Engineer: The target is serine/threonine-protein kinase 1 from Tylenchomorpha, with this sequence: MQRLKKMTIGSIVSSTSGGPLKQQPQAVTTDGDGDKEKSPYDSYFFERNYKLGPELGRGGFGVVYSGFRIADREPVAIKYVARRNVTDWAQLRGKRVPLEIALLEQCSDCPGVIQLLDWYERNDGFLIVMERPSPYCDLFDYITVRGALDEAITRFFFKQIVETAIACAGRSVVHRDIKDENVIIDMKTGQLKLIDFGSGAFLKNDDYTDFEGGWRWMGN

The starting design is a 64-residue minibinder: MDDDDDDDDEDELIRKELFEESLFAFRYFSKKLGINEDSLKELFKDVIKENGVDWDLEEFFDEL

Computed backbone of the complex, before any changes:
Amino acid sequence: MQRLKKMTIGSIVSSTSGGPLKQQPQAVTTDGDGDKEKSPYDSYFFERNYKLGPELGRGGFGVVYSGFRIADREPVAIKYVARRNVTDWAQLRGKRVPLEIALLEQCSDCPGVIQLLDWYERNDGFLIVMERPSPYCDLFDYITVRGALDEAITRFFFKQIVETAIACAGRSVVHRDIKDENVIIDMKTGQLKLIDFGSGAFLKNDDYTDFEGGWRWMGN
Amino acid sequence: MDDDDDDDDEDELIRKELFEESLFAFRYFSKKLGINEDSLKELFKDVIKENGVDWDLEEFFDEL
């Protein structure tokens, strides 16, 4: 059995831009389908809770969209990850999920980490719903526009990045791809938030079979 | 039992991973932000100490 990492890089095709879950032909007909026992993580519930908006960006990880939580209009970001692009898995609340979801959940009380709000499973992949500070700016764009930052701002940002890395490590999580493209700024507060744990890992005890990290589980 | 021994093994693994990640971040942001390296070293020392991380900072800065 092979878990492949073959990233068919050129296969990022949004030809079905119809978004995550719309298998329109059989979709939400409720003629008794409403009685089916759906997991609360079934993508059926995504449409009831969130409104999908414009694309914010894409890459080898998948696609990120803007959106809103319907109940309170809270801004969210929604990351779609195709199942074929998932390299590492974990167990979370009795469900097998991409490792990055479990890492985000483990760090959910870290102010320097983007907050995981919800996640949903589709047949072809996963939707990851996260906070979206409004207004925000990613650190790459901030530096690009302003050029060299003054020392006070640089020290303020650097301190937060290091503190966040320490906080994650205290929860046995390492990000492994900390760079300005993976840091956003909450422009109202100046709080930096680390995003994209797709390269991250749980820090495991090297005990033989005494794993607590969910990603060990994925080998089965 | 003195739990310090078991905690030390896990702490050592955590410390090593945090060290490697911090070294990469330090190199990346010192170059990217174009700031005085000595100023960043002092800030890094303060942050590490404030957060209870006990590193051999001499070794860390030798890796830079």
């Amino acid at each position: 059995m092979q878990r492949l990492k073959k990233m068919t890089i050129g296969s990022i095709v949004s030809s079905t831009s119809g978004g995550p879950l719309k298998q329109q032909p059989q979709a939400v007909t409720t003629d008794g389908d409403g009685d089916k026992e759906k997991s609360p993580y079934d993508s059926y519930f995504f449409e009831r809770n969130y409104k999908l908006g414009p694309e914010l960006g894409r890459g080898g990880f998948g696609v990120v969209y803007s959106g809103f939580r319907i109940a309170d209009r809270e801004p969210v970001a929604i990351k779609y990850v195709a199942r074929r692009n998932v390299t590492d898995w974990a167990q979370l609340r009795g469900k097998r999920v991409p490792l990055e979801i479990a890492l985000l959940e483990q760090c959910s009380d870290c102010p320097g980490v983007i907050q995981l709000l919800d996640w949903y499973e589709r047949n072809d992949g996963f939707l990851i719903v996260m906070e979206r500070p409004s207004p925000y700016c990613d650190l790459f764009d901030y530096i690009t526009v302003r050029g060299a930052l003054d020392e006070a701002i640089t020290r303020f940002f650097f301190k937060q990045i290091v503190e966040t890395a320490i906080a994650c490590a205290g929860r046995s999580v390492v990000h492994r791809d900390i760079k300005d493209e993976n840091v956003i700024i909450d422009m109202k507060t100046g709080q930096l938030k680390l995003i994209d744990f797709g390269s991250g890992a749980f820090l495991k005890n090297d005990d033989y079979t005494d794993f607590e990290g969910g990603w060990r589980w994925m080998g089965n | 039992m003195d739990d310090d021994d078991d905690d030390d093994d896990e702490d050592e693994l955590i410390r090593k991973e945090l060290f490697e990640e911090s070294l990469f971040a330090f190199r990346y942001f010192s170059k990217k932000l174009g700031i005085n390296e000595d100023s960043l070293k002092e800030l890094f020392k303060d942050v590490i100490k404030e957060n209870g991380v006990d590193w051999d900072l001499e070794e860390f800065f030798d890796e830079l």

How does it sit on the target?

Analyst: All the structures and outcomes here are computed rather than measured, so real binding may differ. Residues numbered up to 64 in what follows are the binder's, and those above 100 are the target's.

Two binder helices lie against a target helix that presents F158, I161, V162, A165, I166 and A169. This nonpolar strip meets I14, L18, F26 and F29 from the first binder helix and L40, L43, F44, V47 and N51 from the second. The first helix also reaches a target loop, where E17 pairs with R176, E21 hydrogen-bonds to the backbone, and Y28 and K32 engage D180.

Engineer: The first step combines E17->L, Y28->H, L40->Q and F44->R. Is this variant predicted to be worse at binding than the start?

Analyst: Yes, far worse. Originally E17 forms a salt bridge with the target's R176, Y28 hydrogen-bonds to D180, and L40 and F44 cover F158. The variant cannot be placed reliably, so its contacts are unknown. Disturbing polar pairs while putting polar side chains on a greasy patch is plausibly costly, but no single swap can be blamed. The start remains the working design, the best so far and the basis for the next step.

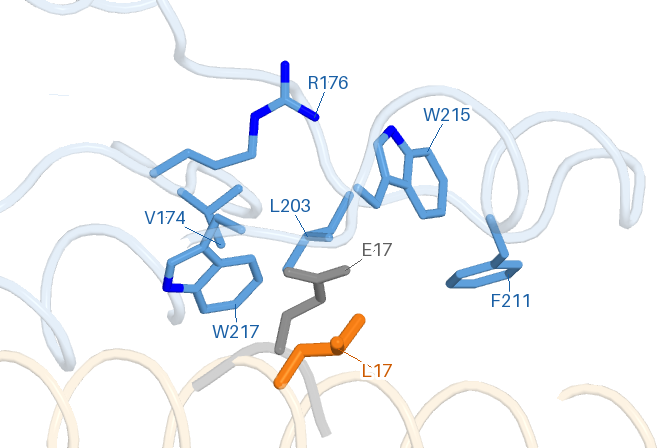
E17->L near target residues V174, R176 and L203, with the old side chain gray, the new one orange and the target's residues blue. Each close-up shows one of several predicted models, with close polar atoms joined by dashes; only those that persist from model to model count as bonds in the text.

Engineer: Does E21->R improve complementarity at the interface?

Analyst: No, predicted binding worsens, and E21 stays. The glutamate rests against the target's V174, H175 and I178 and hydrogen-bonds to the backbone of H175 and R176. Arginine touches V174 and R176, but loses those bonds and brings its positive charge close to that of R176. The loop seems to prefer a hydrogen-bond acceptor.

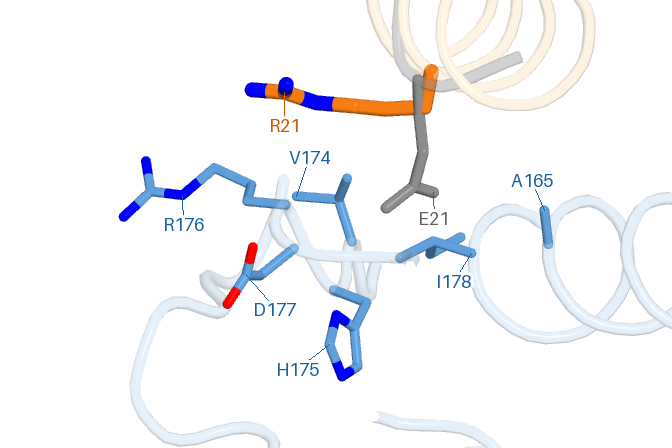
E21->R beside target residues V174, H175, R176 and I178.

Engineer: Does the E21->K variant bind more tightly than the working design?

Analyst: No, binding is expected to be weaker, so the swap is dropped. Lysine contacts only the target's R176, without glutamate's backbone bonds. The binder shifts, with L18 leaving the target's I166 and L33 gaining a backbone hydrogen bond to T154. Like arginine, lysine is a positively charged donor, which probably makes it a poor substitute here.

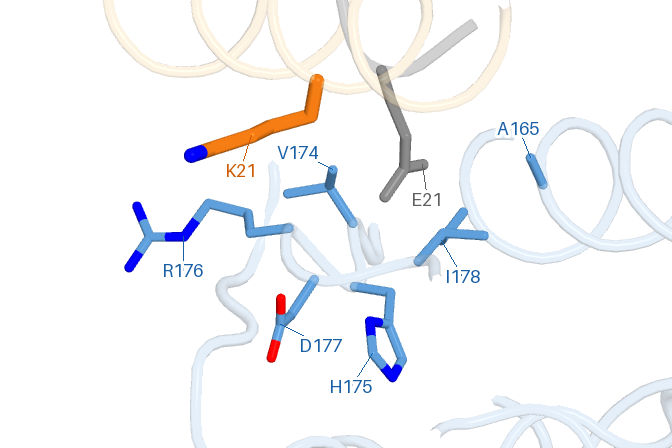
E21->K beside target residues V174, H175, R176 and I178.

Engineer: Is the N51->M variant predicted to bind more strongly?

Analyst: No, it appears comparable. Asparagine lies against the target's I166, and the longer methionine reaches E163 as well. The added contact brings no evident benefit, and the working design keeps N51.

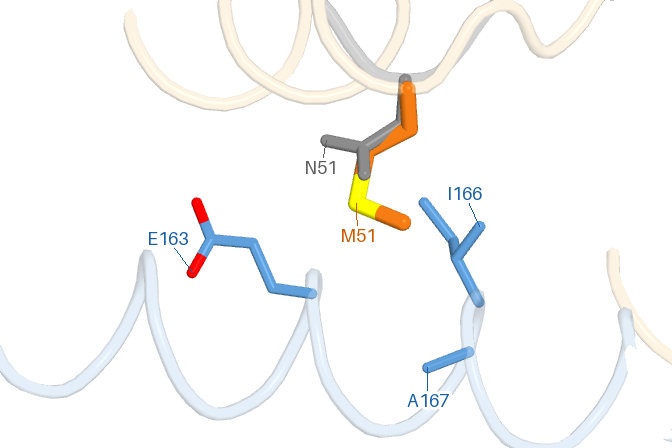
N51->M with target residues E163, I166 and A167.

Engineer: Suppose I claim that the L13->I variant and the working design bind about equally. True or false?

Analyst: False; the variant is predicted to bind better. Leucine only grazes the target's L203 and N205, and isoleucine just brushes L203, so the contacts don't explain the gain. I13 joins the working design.

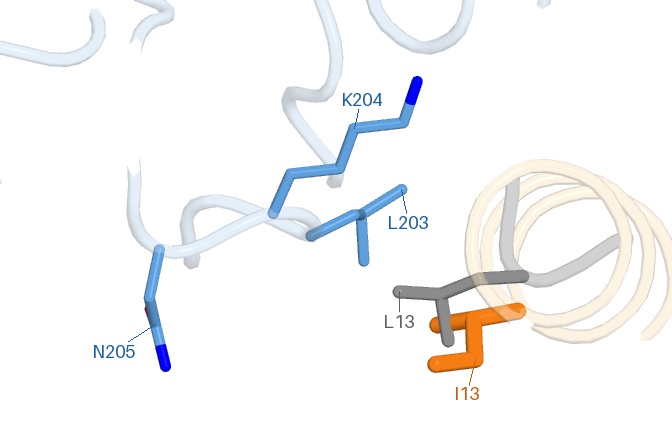
L13->I near target residues L203, K204 and N205.

Engineer: Is the V47->G variant worse at binding than the working design?

Analyst: Yes, far worse in the prediction, so V47 stays. Valine sits against the target's K159 and V162, while glycine holds no lasting contact. Elsewhere, F26 leaves the target's F158, and both I35 and S39 lose their contact with E151. Glycine removes the side chain and tends to loosen helices, which may be why the losses spread.

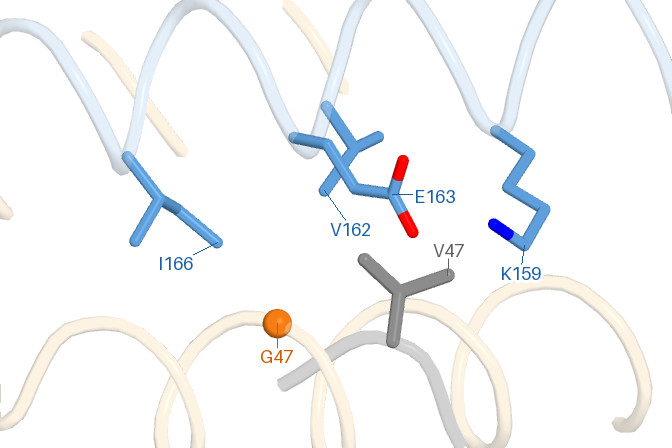
V47->G facing target residues K159, V162, E163 and I166.

Engineer: Does S39->V give a better fit to the target?

Analyst: Yes, modelled binding improves, and V39 is carried forward. Serine hydrogen-bonds to the target's E151 and, through its backbone, to R155. Valine gives up both bonds and simply leans on E151, while L43 loses touch with the target's K159. Hydrogen bonds that compete with water can be worth little, so nonpolar contact with the carbon stem of E151 may be the better trade.

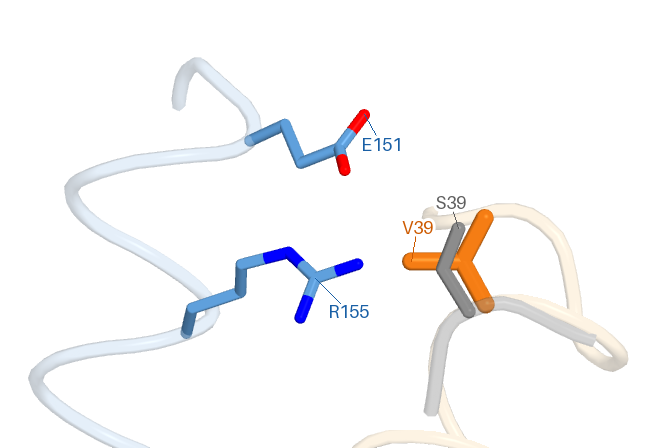
S39->V beside target residues E151 and R155.

Engineer: With K49->E, does the binder hold the target more tightly?

Analyst: No, computed binding is weaker, and K49 stays. Neither lysine nor glutamate makes a persistent contact with the target, so direct contacts don't account for the cost of reversing this charge.

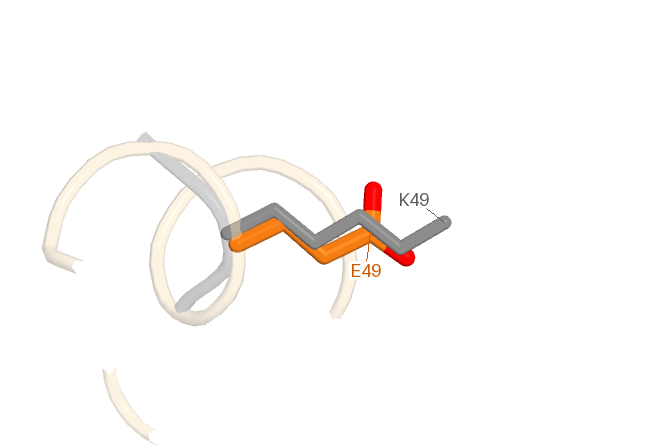
K49->E, with no target residue close enough to be drawn.

Engineer: Is E50->K predicted to strengthen binding?

Analyst: No, it looks comparable, so E50 remains. Glutamate forms a salt bridge with the target's K159 but also sits near the negative E163. Lysine engages neither steadily. Losing an attraction and a repulsion together may roughly cancel out.

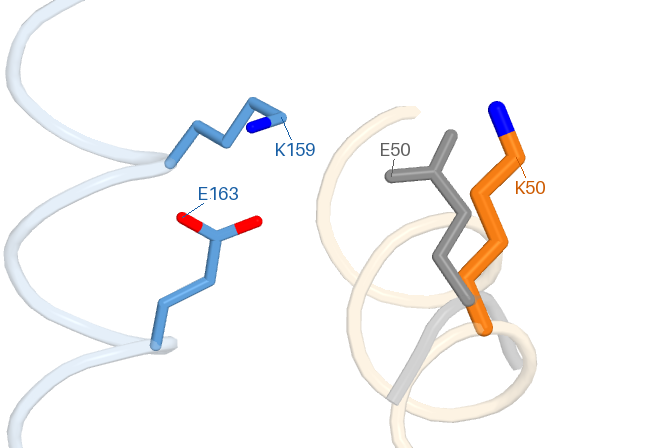
E50->K near target residues K159 and E163.

Engineer: True or false: the N51->Y variant and the working design bind about equally?

Analyst: False; the variant is predicted to bind far worse and is set aside. Tyrosine keeps asparagine's contact with the target's I166, and it also rests on E163 and hydrogen-bonds to it. Those contacts look favorable and don't explain the drop. A side chain can touch more of the target without improving the design.

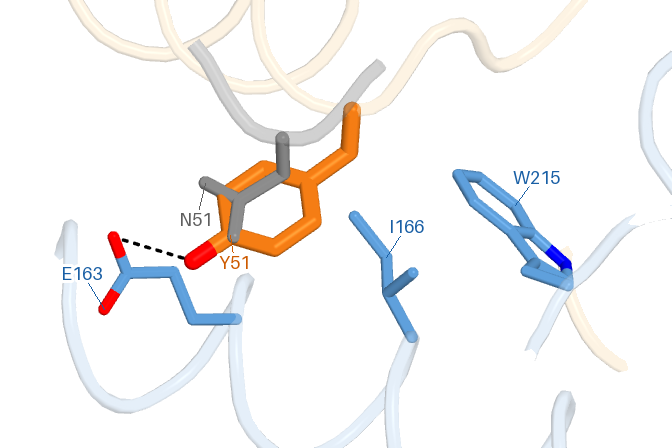
N51->Y with target residues E163, I166 and W215.

Engineer: The next step combines D3->Y, A25->I, V47->L and N51->Y. Is that worse at binding than the working design?

Analyst: No, it's predicted to be better, and all four swaps are kept. Position 3 has no stable target contact before or after. A25 only skims the target's F158 and I178, whereas isoleucine settles against I161 and I178. L47 keeps valine's contact with V162 but not with K159. Y51 again touches I166 and adds the contact and hydrogen bond with E163. Elsewhere, L33 reaches the target's F158, and V39 reaches R155.

Filling nonpolar space at position 25 could help, but no variant isolates that swap. Since Y51 alone fares so poorly, either its effect depends on its neighbors or the other swaps outweigh it.

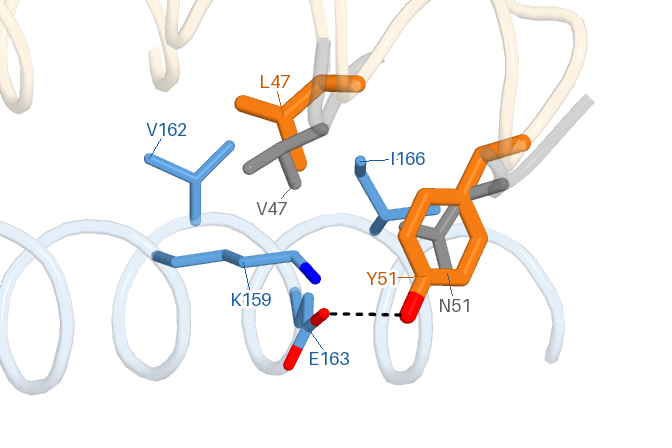
V47->L and N51->Y facing target residues K159, V162, E163 and I166.

Engineer: Does D6->F improve complementarity with the target?

Analyst: No, predicted binding is about the same. Neither aspartate nor phenylalanine stays in contact with the target, so the ring apparently adds nothing to the interface. D6 remains.

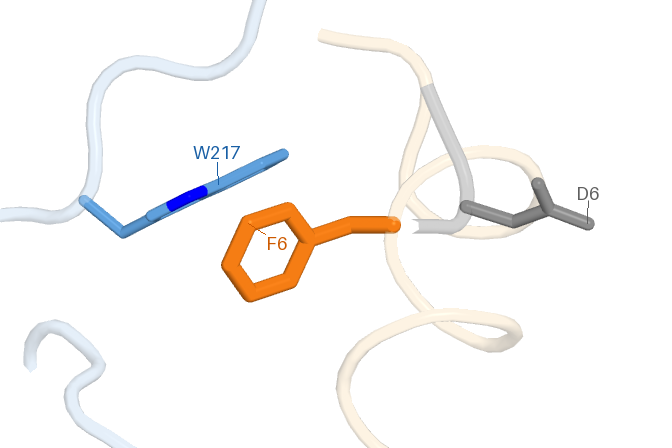
D6->F with target residue W217, the old binder laid onto the new pose.

Engineer: Does the L47->G variant bind more tightly than the working design?

Analyst: No, modelled binding is far weaker, and L47 stays. Leucine presses on the target's V162, while glycine scarcely reaches V162 and I166. The binder also loses the contacts of I14 with A169 and L18 with A165, along with Y51's hydrogen bond to E163. As with the earlier glycine, this suggests that a side chain at 47 helps seat both helices.

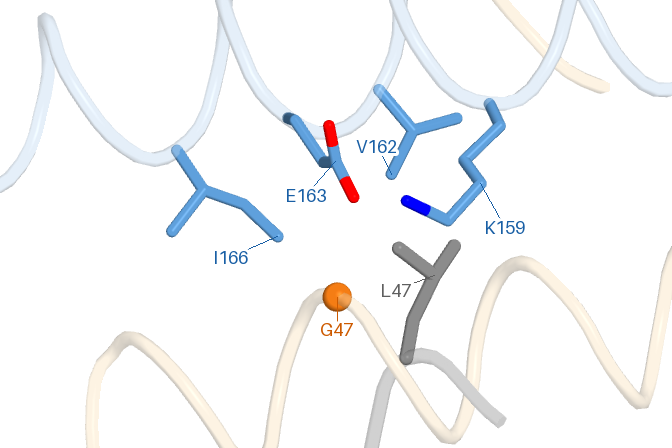
L47->G facing target residues K159, V162, E163 and I166.

Engineer: Is the L47->I variant predicted to bind more strongly?

Analyst: Yes, it appears to, and it becomes the working design. Isoleucine keeps the target's V162 and regains the K159 contact that valine makes, although L33 comes off the target's F158. Both valine and isoleucine branch next to the backbone, a shape that may suit the space between K159 and V162.

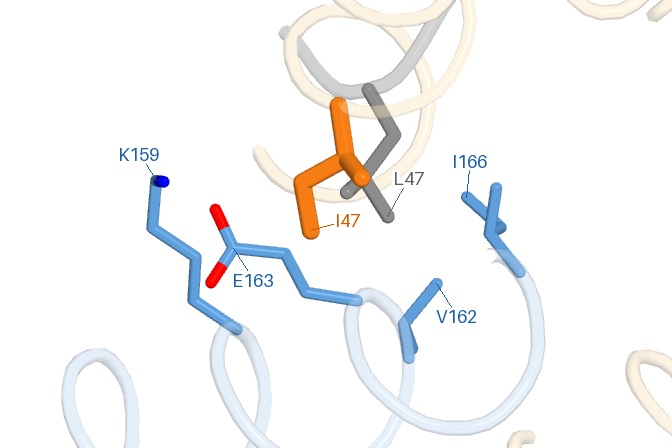
L47->I facing target residues K159, V162, E163 and I166.

Engineer: Here is a claim: the K32->R variant and the working design bind about equally. True or false?

Analyst: True, as predicted, and K32 stays. Lysine lies against the target's D180 and forms a salt bridge with it. Arginine does the same, adding contacts with F140 and I143 and hydrogen bonds to T144 and the F140 backbone. Meanwhile V39 loses the target's R155. That loss, or the cost of pinning down a flexible side chain, may offset the additions.

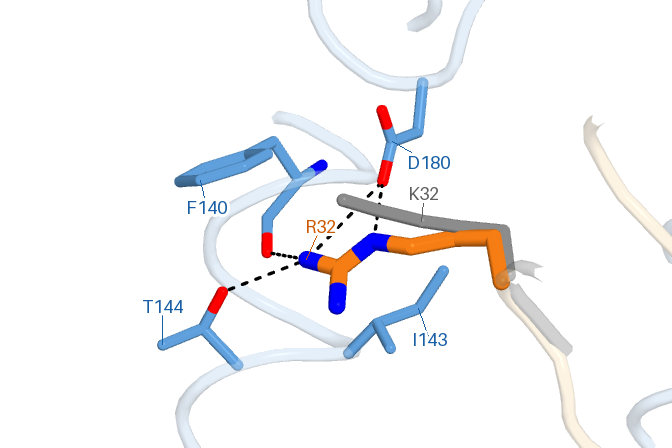
K32->R among target residues F140, I143, T144 and D180.

Engineer: Is D6->F, now made on the design carrying I47, worse at binding?

Analyst: No, the two are predicted to be comparable. Once again neither side chain settles on the target, and the swap is not kept.

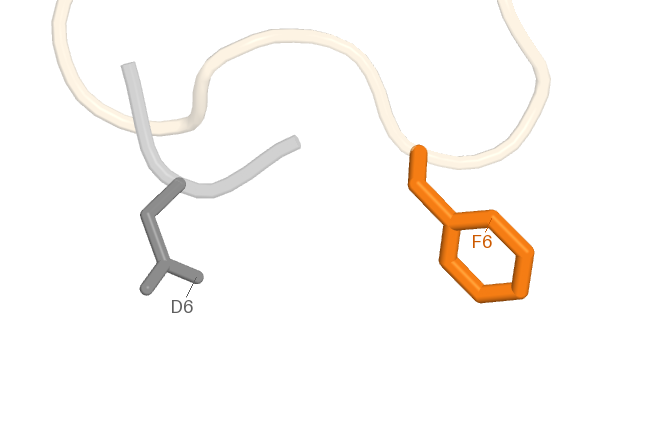
D6->F, the old binder laid onto the new pose, with no target residue close enough to be drawn.

Engineer: Which design comes out best overall?

Analyst: The one carrying D3->Y, L13->I, A25->I, S39->V, V47->I and N51->Y relative to the start. It is predicted to bind far better than the starting design, with a confidently modelled interface. Its sequence is: MDYDDDDDDEDEIIRKELFEESLFIFRYFSKKLGINEDVLKELFKDIIKEYGVDWDLEEFFDEL

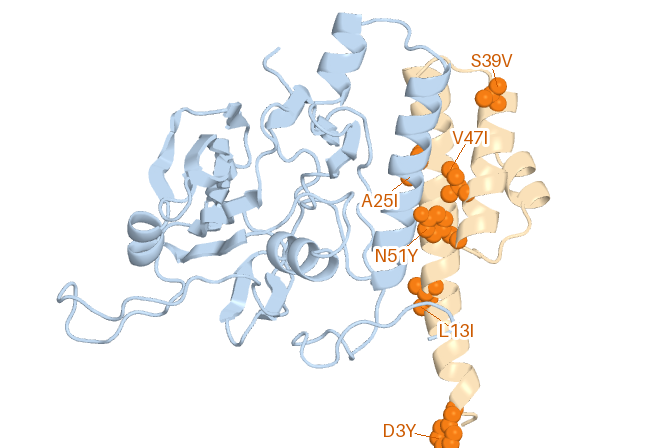
The whole final complex, with the target pale blue, the binder pale orange and the side chains that differ from the start as orange spheres.

Engineer: What does this target want from a binder?

Analyst: The predictions favor nonpolar cover for the target helix from F158 to A169, supplied here by the binder's I14, L18, I25, F26, F29, L40, L43, F44 and I47. At 47, isoleucine does better than leucine, and glycine is very costly. Valine is favored over serine at 39, and isoleucine over leucine at 13, though the latter has no clear structural reason.

At the target loop, they favor glutamate at binder position 21, accepting hydrogen bonds from the backbone of H175 and R176. The best design also keeps E17 paired with the target's R176, and Y28 and K32 on D180, with arginine serving about as well at 32.

They argue against a positive charge at 21, glutamate at 49, and disrupting the polar pairs and the nonpolar core together. Tyrosine at 51 calls for caution, since it is tolerated only alongside other swaps. Extra contacts from methionine at 51 or arginine at 32 bring no predicted gain, so a fuller-looking interface is not enough on its own.